Client: The target is a dinitrogenase iron-molybdenum cofactor biosynthesis domain-containing protein from unclassified Planctomycetota, possibly a single domain of it.

Target sequence: MNPNDGRRRIALPLTGGRLAEHFGRCEQFVIYQTDPERGSVGPCEMVAAPPHQPGMLPGWLAEKGVDVIIARGMGPRAVREFESRGIEVVVGATDDHANTIILSYLSGDLASGGNVCDH

Starting nanobody, numbered sequentially along the chain: QVQLVESGGGSVQAGGSLRLSCAASGSTVALHLLGWFRQAPGKEREGVAALDLLLDSTYYADSVKGRFTVSLDNAKNTVYLQMNSLKPEDTALYYCAASNEWRYGRRGPEDFQYWGQGTQVTVSA

Predicted complex (target, then binder):
Amino acid sequence: MNPNDGRRRIALPLTGGRLAEHFGRCEQFVIYQTDPERGSVGPCEMVAAPPHQPGMLPGWLAEKGVDVIIARGMGPRAVREFESRGIEVVVGATDDHANTIILSYLSGDLASGGNVCDH
Amino acid sequence: QVQLVESGGGSVQAGGSLRLSCAASGSTVALHLLGWFRQAPGKEREGVAALDLLLDSTYYADSVKGRFTVSLDNAKNTVYLQMNSLKPEDTALYYCAASNEWRYGRRGPEDFQYWGQGTQVTVSA
């Protein structure tokens, strides 16, 4: 249980320094520490993705304290896996640059839920 | 745990140019703000130029717009301040500053966590 302090840890999957086409085929994750009440972005971390990404990622990210994953798309089974571990899933990010995506999320321009990738 | 080292200061006649460099080392990948400040004797430290890496934007003090240009070389983790058409009023100790934290609307000295030791710029009439 997060005793909560209002802060949210938000992960984005990256390949080549850009948002990965698929969360399960990425080289790294960037994890931002944010404080929505203060409108602030704190330090971020870059972590290498584990070797066997599908099936491992929800638990692995949960162990890192991730509260939100933002991805270009995600299938419904993967969404359920993340949500079962308390990780909110946000899909539909169209920008490649992590900084732009995180600012869009914090401003409310990139809402959670809604579209689940059919592919 | 970011370290900043400025270089490139010196003496120049009015109308001349200098380029300041700020080499950053340590945990630099997480930086959100980079900037240049200056302080003349007996005056408060003031912002000169800044890069907001989260908004992808730049800021310049009105007194230096059109004369100074800030830039970043990511490969070298080095921030530059190109200073042209220098005036005696530009004489000051110039500091490089950085932050791994970002908030809306802030760009004063209190918004920066890491500071260099400063490099002196002296512009003679």

Consultant: Every structure and effect on binding described here comes from computation, not from measurement.

Client: What happens with Ala30→Phe in the nanobody's CDR1 and Trp102→Leu in CDR3? Ala30 grazes target Cys44, while Trp102 rests against target Val41 and Leu103 and forms a backbone-to-backbone hydrogen bond with Val41.

Consultant: Predicted binding is reduced, so the starting design stays. The mutant has no reliable modelled position on the target. Leucine may cover the two hydrophobic residues less well than tryptophan's broad ring, but either swap could be responsible.

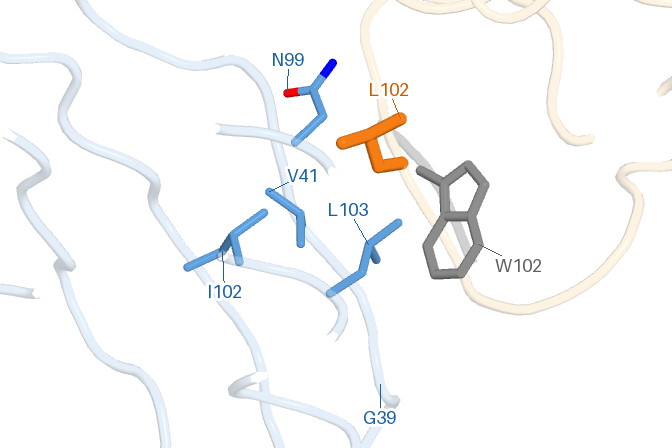
Trp102→Leu near target Val41, Ile102 and Leu103, with the old side chain gray, the new one orange and target residues blue. Dashes in these pictures mark polar contacts in a single prediction; the text follows the consensus of the predictions, so the two can differ.

Client: How about Asn100→Tyr with Arg103→Tyr, both in CDR3? Asn100 lies against target Pro43, and Arg103 against target Ser40.

Consultant: The pair is computed to be unfavorable and is dropped. No clear binding arrangement emerges. Two stiff rings might be hard to fit along this stretch of target, though that is only a guess.

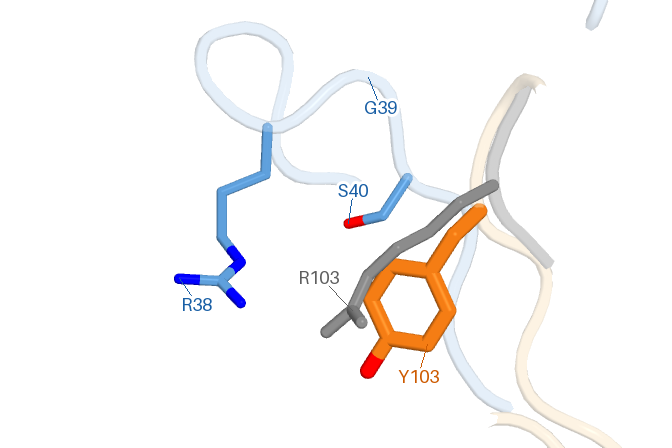
Arg103→Tyr beside target Arg38, Gly39 and Ser40.

Client: Suppose the same Ala30 and Asn100, near target Cys44 and Pro43, change through Ala30→His and Asn100→Arg.

Consultant: That is predicted to be harmful, and neither swap is kept. The placement is too uncertain to read contacts from. Both side chains grow beside neighboring target residues, so crowding is one possibility.

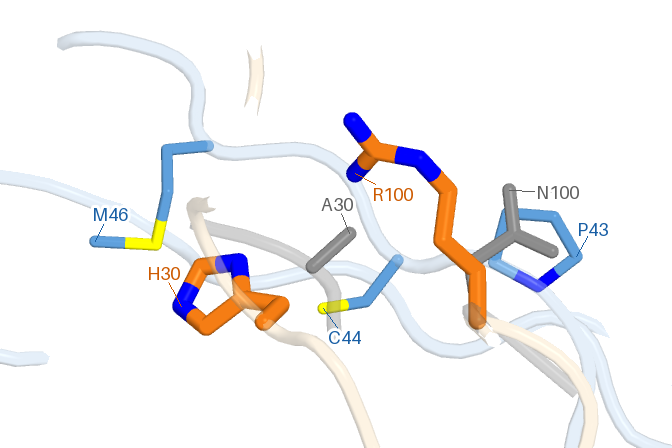
Asn100→Arg and Ala30→His near target Pro43, Cys44 and Met46.

Client: What about Leu54→Ala in CDR2 with Tyr104→Ile in CDR3? Leu54 nestles against target Val41, Asn99 and Leu103, and Tyr104 covers target Gly39.

Consultant: Predicted binding drops, leaving the starting design ahead. The mutant finds no convincing fit. Alanine probably cannot span the gap between the target's strand and helix, and isoleucine lacks a flat ring to lay over glycine, but the two effects cannot be separated.

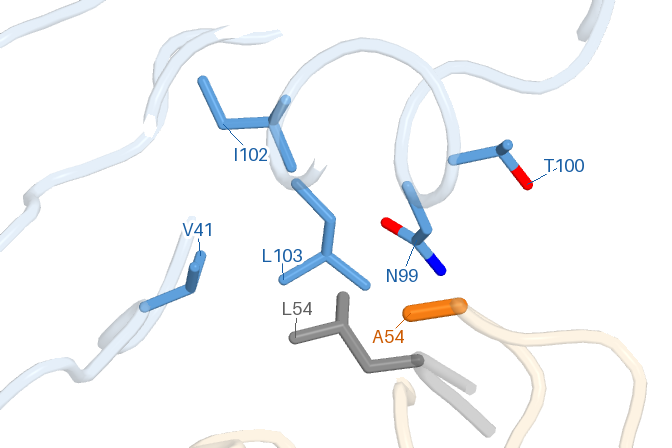
Leu54→Ala facing target Val41, Asn99, Ile102 and Leu103.

Client: And Leu54→Met, at that same spot, with Asn100→Ser next to target Pro43?

Consultant: Predicted binding is improved, and this becomes the best design so far. Met54 keeps leucine's partners, target Val41, Asn99 and Leu103. Ser100 only brushes target Val41, Gly42 and Pro43, and the nanobody's Tyr104 loosens from Gly39. The contacts offer no clear explanation, although flexible methionine may settle more comfortably against the helix.

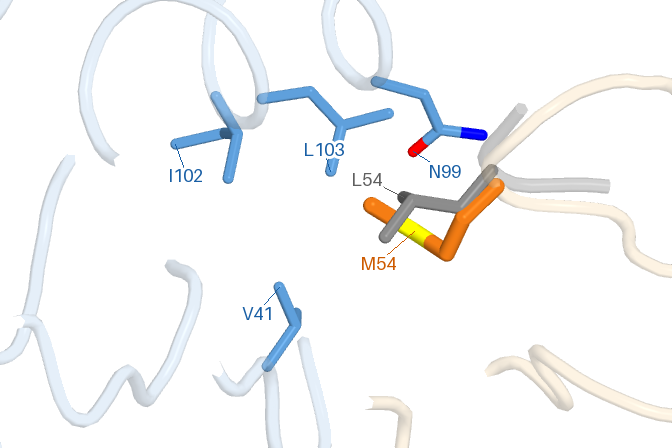
Leu54→Met among target Val41, Asn99, Ile102 and Leu103.

Client: From there, what do Leu55→Ser in CDR2 and the reversal Ser100→Asn do? Leu55 now just skims target Leu103, and Ser100 has those light contacts around Pro43.

Consultant: Together they are predicted to be harmless, with no real gain, so they are not adopted. Ser55 still skims target Leu103, and Asn100 leans on Pro43 again. Elsewhere, the nanobody's Met54 reaches target Tyr32, Glu101 meets Pro43, and Tyr104 forms a backbone hydrogen bond with Gly39. Added contacts need not mean better predicted binding.

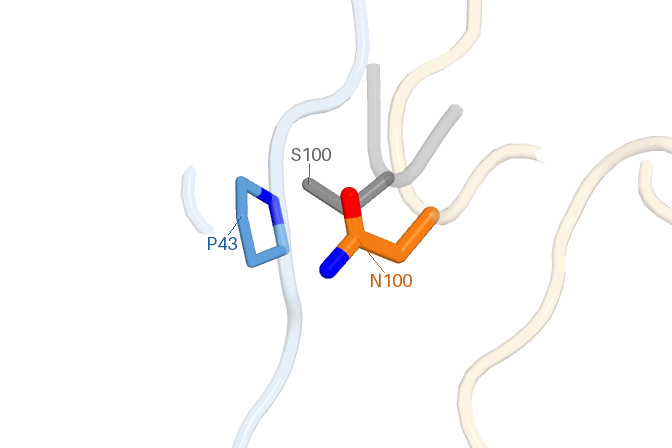
Ser100→Asn beside target Pro43.

Client: What of Leu55→Phe and Tyr104→Trp? Both old residues lightly touch target Leu103, and Tyr104 also grazes target Gly39.

Consultant: This mutant is computed to be strongly unfavorable and is set aside. It has no dependable docked structure. Two enlarged side chains may compete for space around target Leu103, so light contact is no proof of spare room.

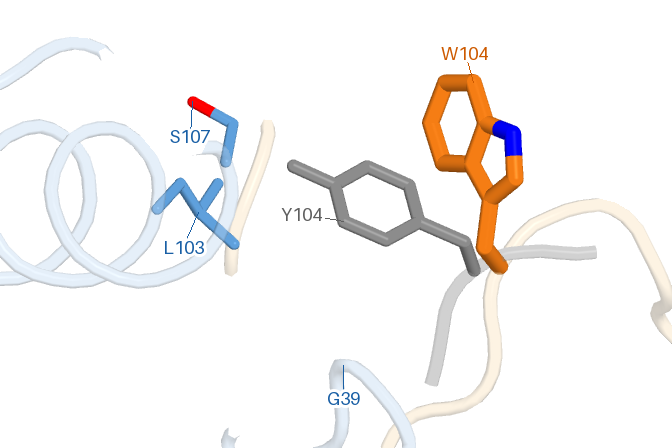
Tyr104→Trp, overlaid on the earlier design's pose, near target Gly39, Leu103 and Ser107.

Client: Take Ser100→Thr alone, where serine brushes target Val41, Gly42 and Pro43.

Consultant: Predicted binding is essentially unchanged, and serine stays. Threonine makes the same faint contacts. Its extra methyl group seems to be accommodated without finding anything useful to cover.

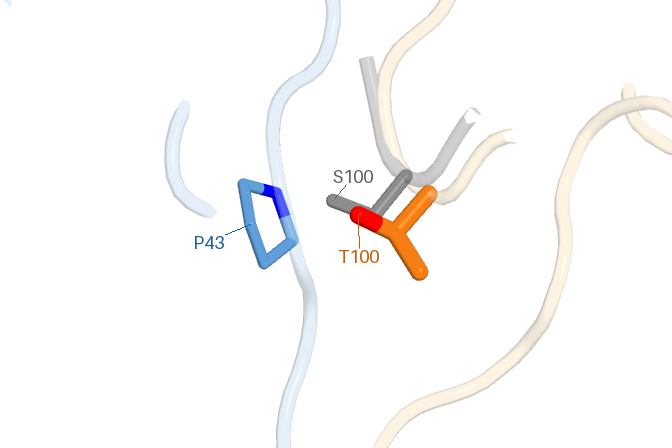
Ser100→Thr next to target Pro43.

Client: How do Val29→Leu in CDR1 and Glu101→Pro in CDR3 fare? Val29 sits against target Pro43, and Glu101 makes glancing contact with target Val41, Gly42 and Pro43.

Consultant: Predicted binding is sharply reduced, so both are discarded. The mutant cannot be placed with confidence. Proline restricts the backbone and could distort CDR3 just before Trp102 and its hydrogen bond, or the longer leucine could crowd target Pro43.

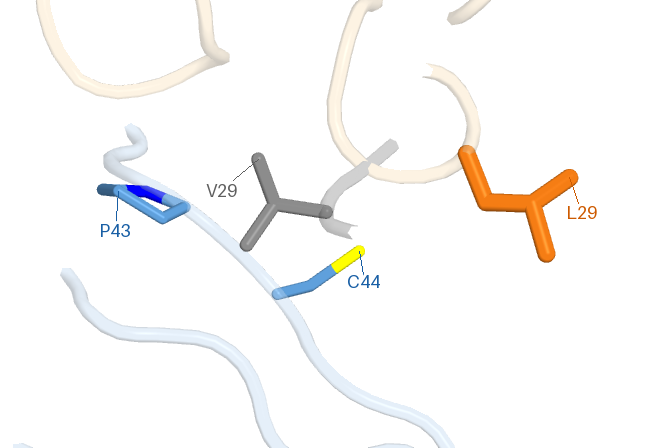
Val29→Leu, overlaid on the earlier design's pose, beside target Pro43 and Cys44.

Client: What about Leu55→Met and Arg103→Phe? Leu55 is at the edge of target Leu103, and Arg103 lies along target Ser40.

Consultant: The combination is predicted to be harmful and is not kept. Again the binding geometry is unresolved. Both mutants with a ring at nanobody position 103 have lost ground, hinting that a flexible polar side chain suits it better, though each carried a second swap.

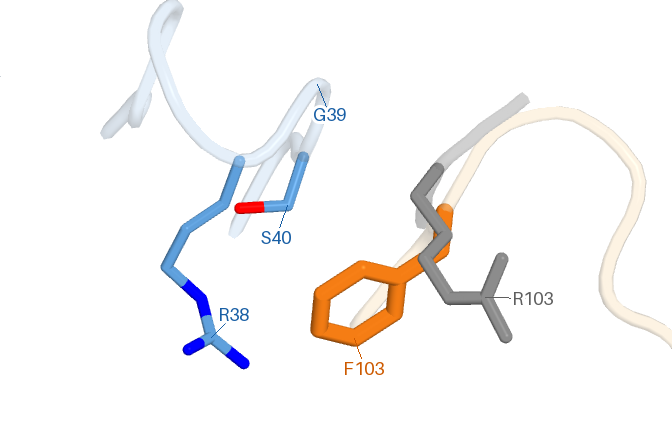
Arg103→Phe near target Arg38, Gly39 and Ser40.

Client: And His32→Phe by itself, in CDR1? The histidine contacts target Val41 and hydrogen-bonds to the backbone of target Gly42.

Consultant: It is computed to be favorable and gives a new best design so far. Phe32 gives up the hydrogen bond but presses against both Tyr32 and Val41 of the target. The nanobody's Glu101 settles onto Gly42 and Pro43, and Tyr104 onto Gly39, while Met54 leaves Val41. Covering this hydrophobic patch with a nonpolar ring appears to be worth more than the lost bond.

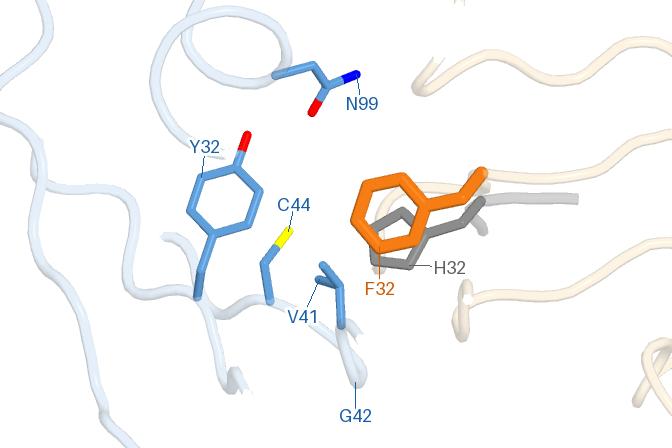
His32→Phe with target Tyr32, Val41, Gly42 and Cys44.

Client: With that in place, what follows from Ala30→Phe and Met54→Tyr? Ala30 still grazes target Cys44, and Met54 rests on target Asn99 and Leu103.

Consultant: Predicted binding falls steeply, and the pair is rejected. No trustworthy complex results. Tyrosine may be too rigid and wide for methionine's place against the helix, but Phe30 also appeared in an earlier unfavorable mutant and may share the blame.

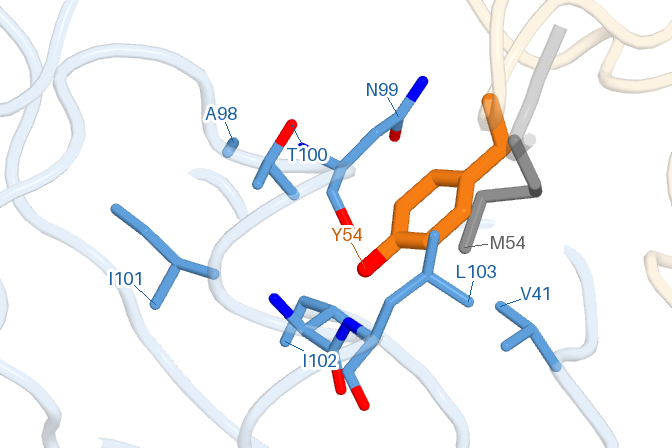
Met54→Tyr, overlaid on the earlier design's pose, near target Val41, Asn99, Ile102 and Leu103.

Client: What does Phe32→Gln do on its own, replacing the ring that meets target Tyr32 and Val41?

Consultant: It is predicted to be very harmful, so phenylalanine stays. The mutant has no well-defined position on the target. Glutamine can form hydrogen bonds, as histidine did, but has no ring. The three residues together suggest that this site wants a flat ring, preferably a nonpolar one.

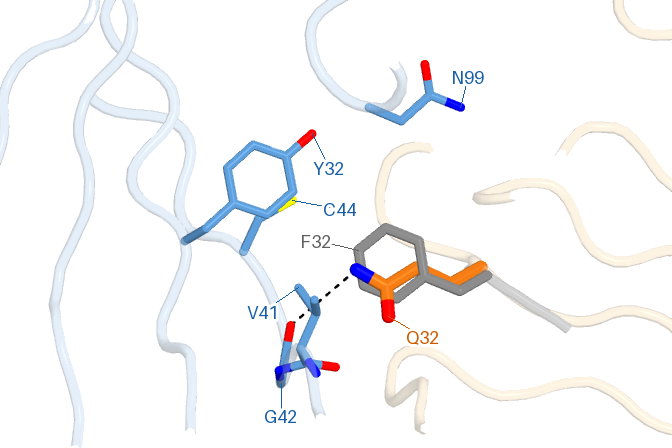
Phe32→Gln near target Tyr32, Val41 and Gly42.

Client: Consider Ala30→Thr with Arg103→Gln. The old residues touch target Cys44, faintly, and target Ser40, respectively.

Consultant: These swaps are predicted to be helpful, and both enter the best design so far. Thr30 makes firmer contact with target Cys44. Gln103 stays against Ser40 and adds a hydrogen bond to the backbone of target Arg38, while the nanobody's Tyr104 slips off Gly39. Threonine may fill a small gap, and neutral glutamine avoids a positive charge near Arg38. Either could account for the gain.

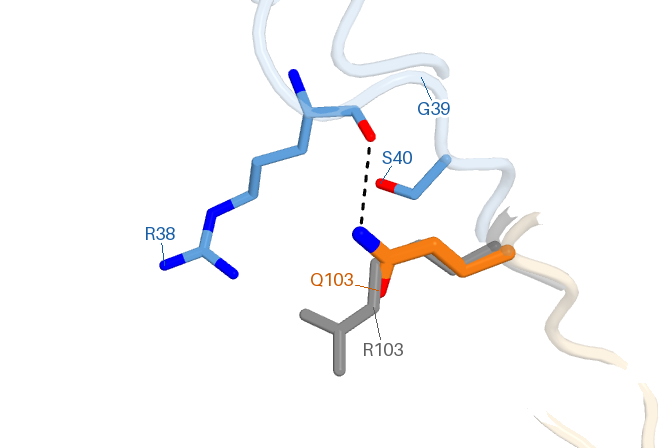
Arg103→Gln beside target Arg38, Gly39 and Ser40.

Client: How about Thr30→Phe and Met54→Ile? Thr30 now sits on target Cys44, and Met54 on target Asn99 and Leu103.

Consultant: They are computed to be highly unfavorable and go no further. Phe30 spreads over target Val30, Cys44 and Met46, and Ile54 keeps methionine's partners, but the nanobody's Trp102 loses target Leu103. The larger ring or the branched isoleucine may shift the nanobody enough to spoil that central contact.

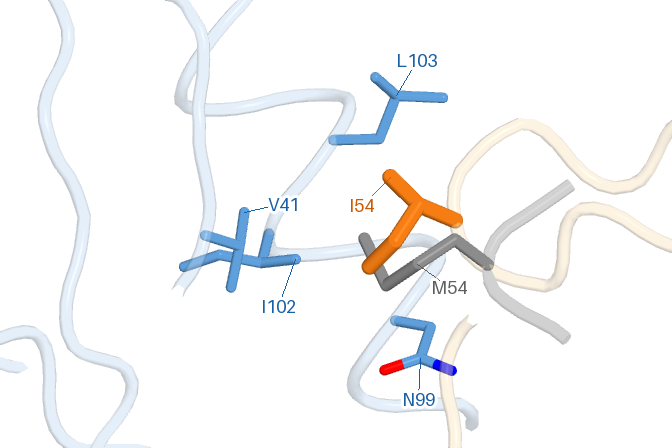
Met54→Ile facing target Val41, Asn99, Ile102 and Leu103.

Client: And Met54→Phe, at the same helix site, with Ser100→Asn, where serine skims target Val41, Gly42 and Pro43?

Consultant: Predicted binding is greatly reduced, so the best design so far stands. Phe54 reaches target Val41 and Ile102 as well as Asn99 and Leu103, Asn100 adds a faint touch on Cys44, and the nanobody's Thr30 meets Met46. However, its Leu53 loses a backbone hydrogen bond to target Asn99, and Trp102 again parts from Leu103. Since Asn100 was tolerated earlier, I suspect the ring wedges the nanobody away from the helix.

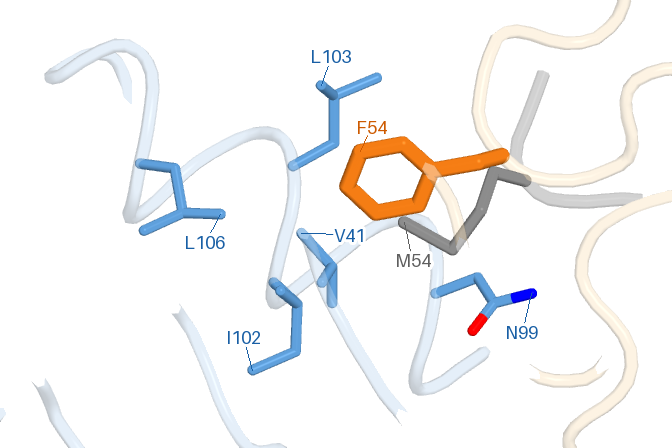
Met54→Phe among target Val41, Asn99, Ile102, Leu103 and Leu106.

Client: What about Thr28→Ser in CDR1 and Glu101→Phe in CDR3? Thr28 has no consistent target contact, and Glu101 lies against target Pro43.

Consultant: Predicted binding improves, and both are kept. Ser28 remains out of steady contact, while Phe101 lies across target Ser40, Val41 and Gly42. The nanobody's Tyr104 returns to Gly39 and forms a backbone hydrogen bond with it. A flat ring plausibly suits the backbone exposed by these small residues, making Phe101 the likelier contributor, although it is never examined alone.

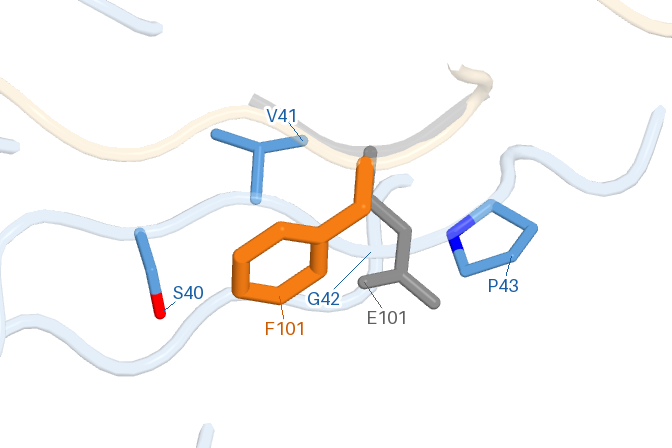
Glu101→Phe alongside target Ser40, Val41, Gly42 and Pro43.

Client: Which design comes out best overall?

Consultant: That one, carrying Thr28→Ser, Ala30→Thr, His32→Phe, Leu54→Met, Asn100→Ser, Glu101→Phe and Arg103→Gln. Its predicted binding is far better than the starting design's, though the modelled interface is only moderately certain.

Final sequence: QVQLVESGGGSVQAGGSLRLSCAASGSSVTLFLLGWFRQAPGKEREGVAALDLMLDSTYYADSVKGRFTVSLDNAKNTVYLQMNSLKPEDTALYYCAASSFWQYGRRGPEDFQYWGQGTQVTVSA

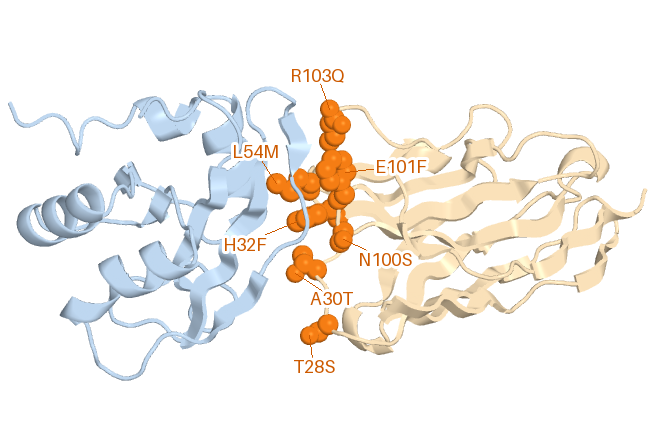
The whole final complex, with the target pale blue, the nanobody pale orange and side chains that differ from the start as orange spheres.

Client: So what does this target want from a binder?

Consultant: The predictions favor a binder that follows the target's Arg38 to Cys44 stretch while holding the helix at Asn99, Ile102 and Leu103. CDR3 supplies backbone hydrogen bonds from Trp102 to target Val41 and from Tyr104 to target Gly39. Its preferred side chains are aromatic at 101, 102 and 104, neutral and polar at 103, and small at 100.

The clearest preference is phenylalanine at nanobody position 32, against target Tyr32 and Val41. Modest threonine at 30 suits target Cys44. In CDR2, flexible methionine at 54 fits the helix while preserving Leu53's backbone hydrogen bond to target Asn99.

The predictions argue against glutamine at nanobody position 32. Less certainly, because those swaps came in pairs, they disfavor rings at 30, 54, 55 and 103, bulk at 100, proline at 101, and alanine or isoleucine at 54. They also disfavor extra contacts that come at the cost of Trp102's hold on target Leu103.